Scientist: The target is a membrane protein from Mycolicibacterium wolinskyi: MPAVLAVGTPTAAAKNGDTHVTGQGIEQTIDCNNSTLFVNGTGNQVNALGTCWAVTVQGSSNVVIADNVVNDITVYGWDQTVFFKNGAPVLVDRGRELGMTNRLDRVPA

The starting nanobody, numbered sequentially, is: EVQLVESGGGLVQTGDSLRLSCAASGSDISNHEMAWFRQAPGKQRELVARVLSDGGTKYADFAKVRFTISRDTAKQTVYLQMSSLRPEDTAVYYCAVEIGGPFYWGQGTQVTVSS

Colleague: Every structure and binding outcome here comes from a model rather than a measurement.

Scientist: What would you expect from F103->G in the binder's CDR3?

Colleague: Much weaker predicted binding. F103 rests against target G59, G77, W78 and M100. Glycine removes the ring that probably fills this space, and no reliable pose emerges.

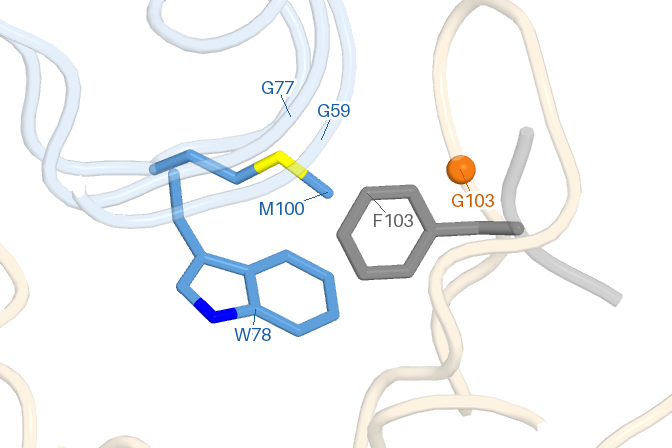
F103->G near target G59, G77, W78 and M100, with the old side chain gray, the new residue orange and the target blue. Only one of the repeated predictions is pictured each time, with dashes for its possible hydrogen bonds; some don't hold up in repeat predictions, and the text doesn't count them.

Scientist: Does G101->L, in the same loop, raise, lower or preserve binding?

Colleague: It lowers predicted binding sharply. G101 only grazes target G41, Q58 and G59, and with leucine the model cannot place the binder confidently. There may be little room for a side chain.

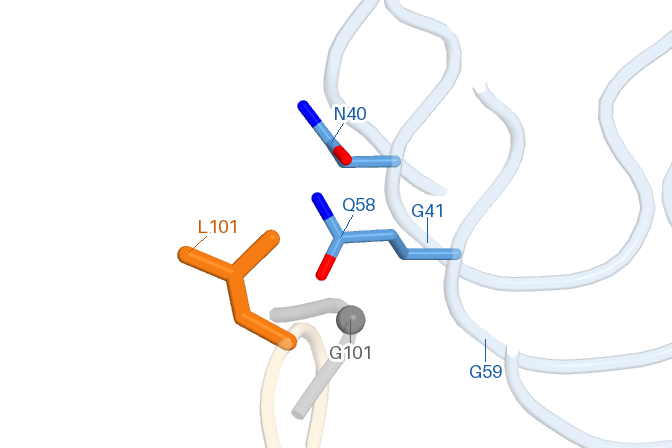
G101->L near target N40, G41, Q58 and G59.

Scientist: Is combining N31->D, A35->G and G100->D beneficial, detrimental or neutral?

Colleague: Beneficial in the predictions, so all three enter the running best. In CDR1, D31 loses a backbone hydrogen bond to target Q24, and G35 has less contact with target W78. In CDR3, D100 adds only a faint touch on target T22. Binder E33 trades its hydrogen bonds for packing, while binder L47 and W105 gain contact with target W78 and L98, respectively. No single mutation can take the credit.

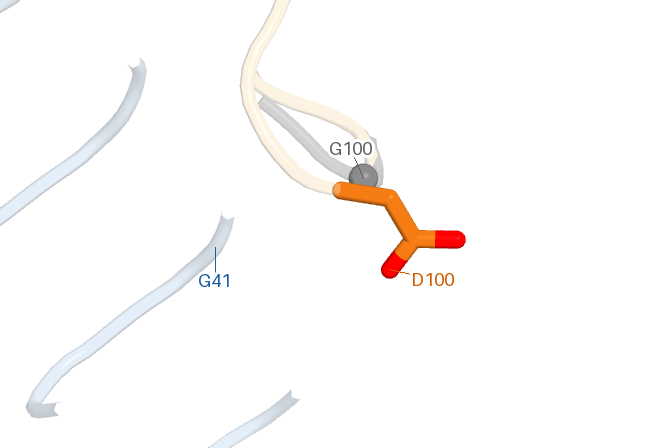
G100->D near target G41.

Scientist: How does R50->Y, in CDR2, fare against that running best?

Colleague: Far worse, with no dependable pose predicted. R50 lies against target W78 and forms a salt bridge with target D79. Tyrosine could offer packing, but lacks the positive charge.

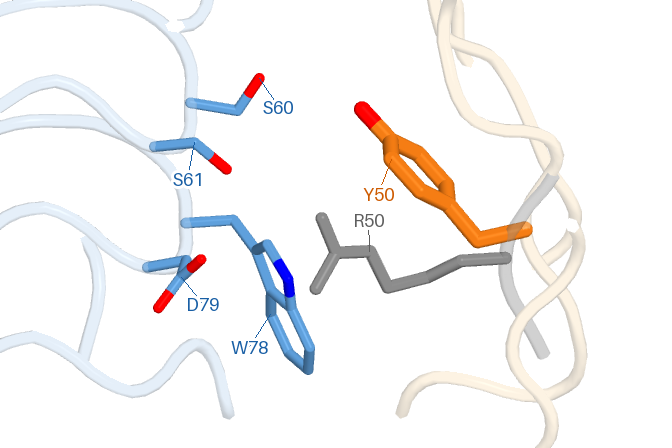
R50->Y near target S60, S61, W78 and D79.

Scientist: Does binding survive R50->K, S53->Y and G101->Y together?

Colleague: No, it is predicted to weaken greatly. K50 keeps arginine's contacts, Y53 reaches target Q24 and T42, and Y101 meets target N40 and Q58. However, G101's backbone hydrogen bond to target G59 disappears, as does binder F103's contact there. Disturbing CDR3 may outweigh the gains, though the mutations aren't separated.

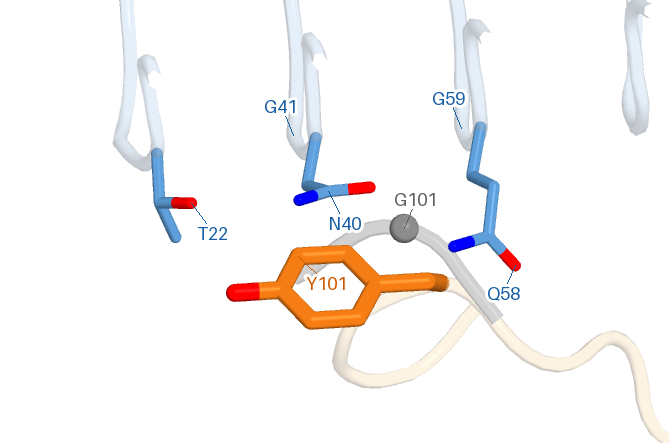
G101->Y near target N40, G41, Q58 and G59.

Scientist: What would you expect from E33->D, D100->N and G101->S?

Colleague: Much weaker predicted binding, without a trustworthy pose. The design shortens E33, which leans on target S60 and W78, removes D100's charge, and replaces the glycine bonded to target G59. Any of these could contribute.

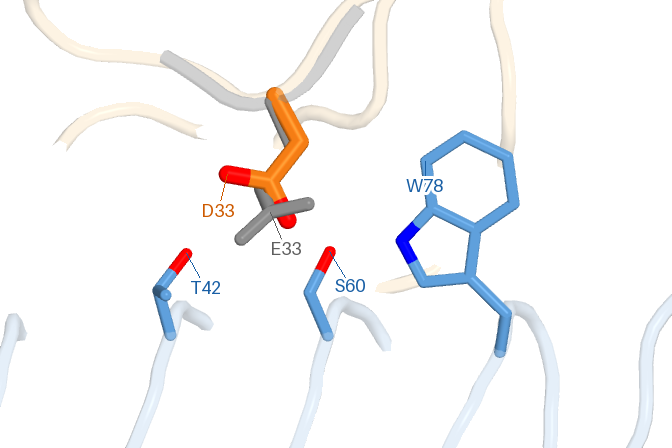
E33->D, overlaid on the earlier design's pose, near target T42, S60 and W78.

Scientist: Which way does F103->L move binding?

Colleague: Steeply down in the model, which finds no convincing pose. Leucine is hydrophobic too, but probably cannot match the flat ring's fit against target G59, G77, W78 and M100.

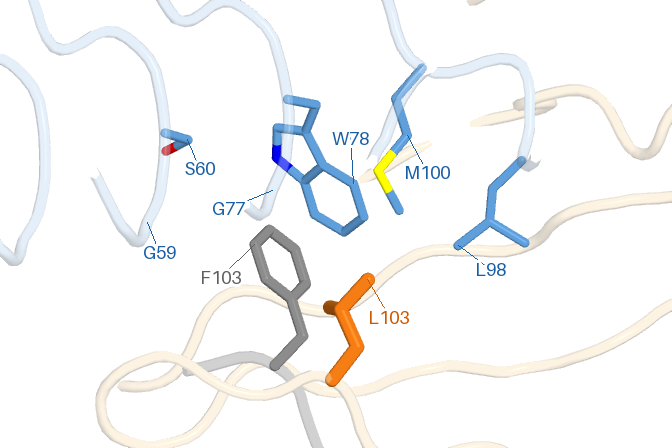
F103->L near target G59, G77, W78 and M100.

Scientist: How would you label P102->N?

Colleague: Strongly detrimental, as modelled. Both residues just brush target Q58, and binder E33 swaps packing for a hydrogen bond at target S60. Those contacts hardly explain the drop. Proline's rigidity may help shape CDR3.

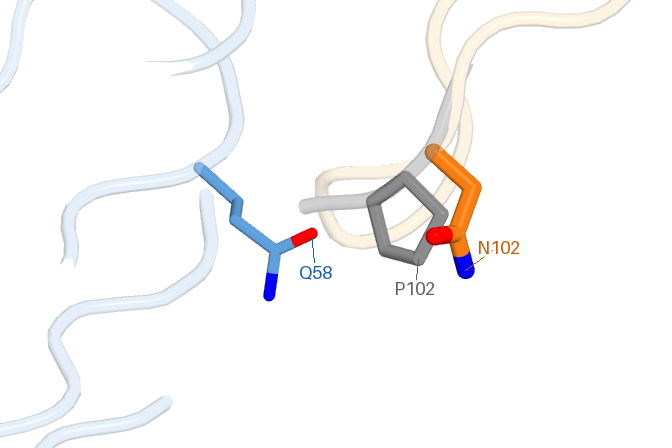
P102->N near target Q58.

Scientist: How does F103->Y compare with the running best?

Colleague: It is predicted to fare far worse, and its pose is uncertain. Tyrosine keeps the ring but adds a hydroxyl, which the space beside target G77, W78 and M100 may not accommodate. This site seems to demand a precise fit.

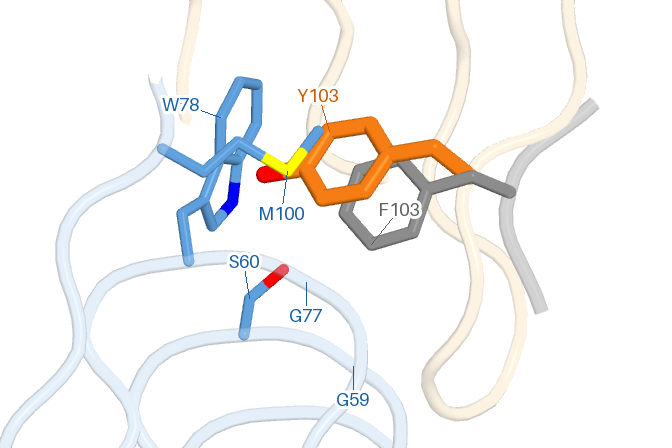
F103->Y, overlaid on the earlier design's pose, near target G59, G77, W78 and M100.

Scientist: Does binding survive L52->K in CDR2?

Colleague: Yes, predicted binding improves, and K52 joins the running best. Neither residue contacts the target steadily, and binder K58 loses its salt bridge to target D79, so contacts don't explain the gain. Positive charge near that aspartate might help from a distance.

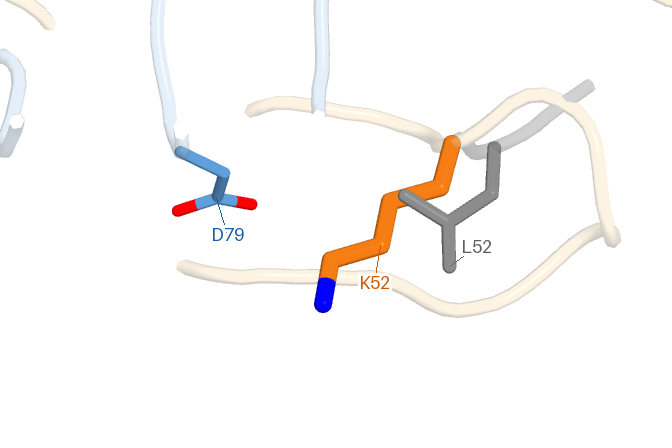
L52->K with target D79.

Scientist: What would you expect from S53->L next door?

Colleague: Roughly unchanged predicted binding, so serine stays. Leucine turns a glancing contact with target T42 into a firmer one, and binder D31 gains a backbone hydrogen bond to target Q24, without evident benefit.

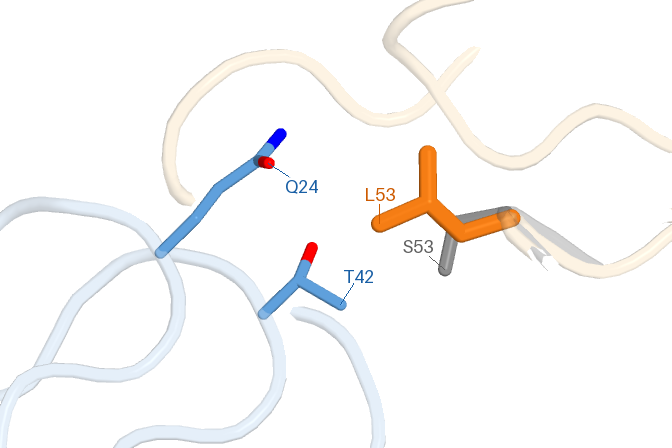
S53->L near target Q24 and T42.

Scientist: Do R50->K, E98->N and F103->I together raise, lower or preserve binding?

Colleague: They lower predicted binding heavily. K50 keeps the salt bridge to target D79 and bonds to target S61, but leaves target W78. N98 retains glutamate's hydrogen bonds to target T42 and S60, adding another to the backbone of target G41. I103 no longer reaches target M100. Lost packing may outweigh the new bonds, but no mutation is isolated.

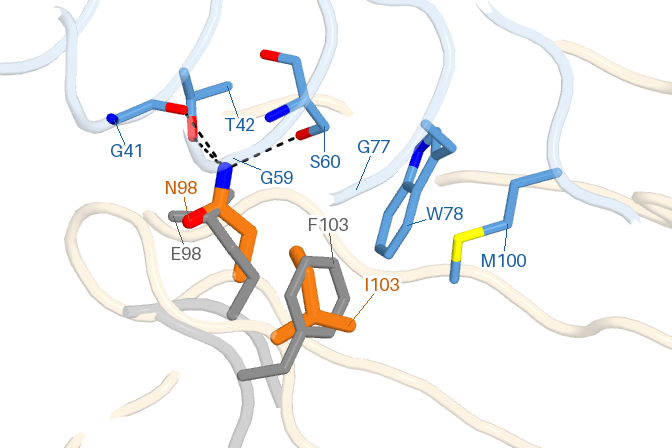
E98->N and F103->I near target G41, T42, G59, S60, G77, W78 and M100.

Scientist: What label does the binder's E98->D get?

Colleague: Highly detrimental by prediction, with no secure pose. E98 hydrogen-bonds to target T42 and S60 while lying against target G59. Aspartate keeps the charge but is one carbon shorter. Since the similarly short asparagine makes those bonds in another design, reach alone may not explain this.

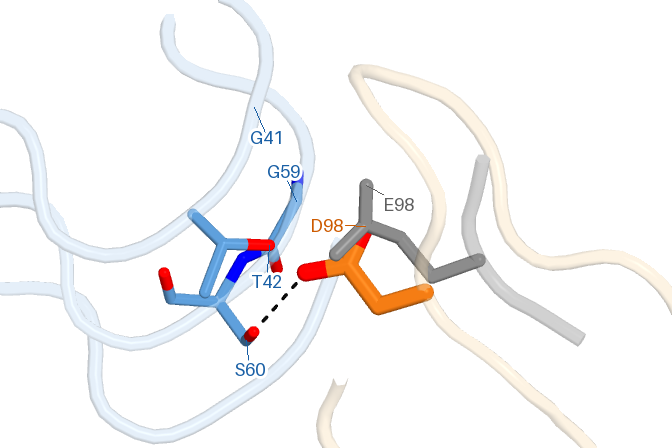
E98->D near target G41, T42, G59 and S60.

Scientist: How does H32->K, in CDR1, fare?

Colleague: Better in the predictions, and it is carried forward. Histidine skims target Q24, whereas lysine has no lasting target contact. The contacts leave this gain unexplained.

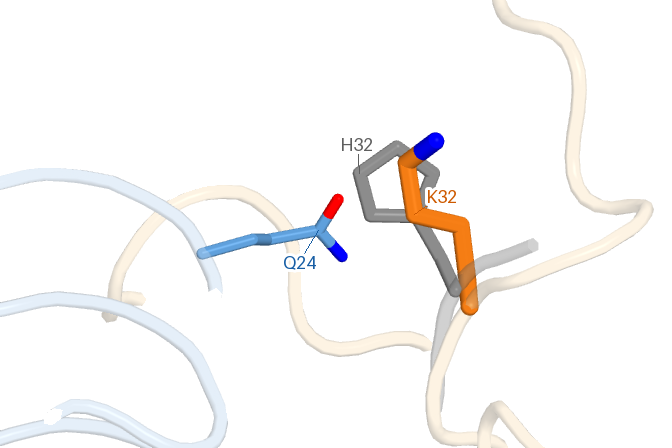
H32->K with target Q24.

Scientist: Does binding survive S53->G intact?

Colleague: No, predicted binding falls a long way. Only a light touch on target T42 is lost. Since leucine is tolerated here, glycine may make CDR2 too flexible.

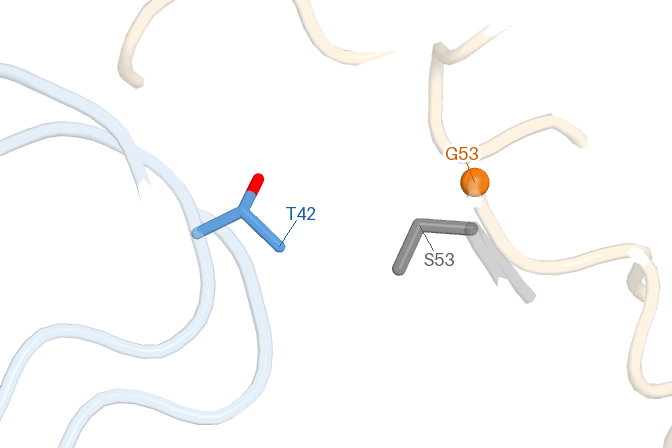
S53->G with target T42.

Scientist: What would you expect from G101->A?

Colleague: Much weaker predicted binding, with no settled pose. G101 sits close to target N40, G41, Q58 and G59. Even a methyl group may crowd that spot, or the loop may need backbone angles that suit glycine. Either fits the leucine, tyrosine and serine designs too.

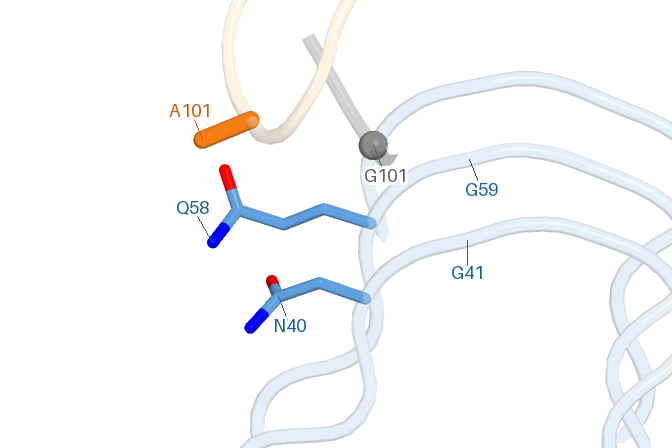
G101->A near target N40, G41, Q58 and G59.

Scientist: Which design is best overall?

Colleague: The one carrying N31->D, H32->K, A35->G, L52->K and G100->D. It is predicted to bind far better than the start, with a confidently modelled interface: EVQLVESGGGLVQTGDSLRLSCAASGSDISDKEMGWFRQAPGKQRELVARVKSDGGTKYADFAKVRFTISRDTAKQTVYLQMSSLRPEDTAVYYCAVEIDGPFYWGQGTQVTVSS

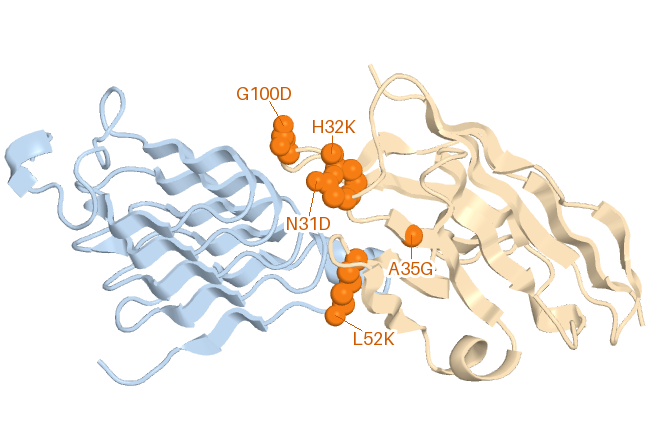
The final complex, with the target pale blue, the binder pale orange and side chains that differ from the start as orange spheres.

Scientist: So what does this target want from a binder?

Colleague: The predictions favor surrounding target W78, in a loop, with binder E33, F37, L47, R50 and F103. Position 103 prefers phenylalanine, which also covers target G59, G77 and M100. Arginine at 50 combines packing with a salt bridge to target D79, and glutamate at 98 bonds to target T42 and S60. Framework residues R45, L47 and W105 meet the target's helical L98, though they are not varied here.

The predictions also favor keeping binder G101 and P102 beside target Q58 and G59, and placing lysines at 32 and 52, outside the steady contacts. They argue against any side chain at 101, glycine at 53, tyrosine at 50, and even conservative swaps at 98 or 103.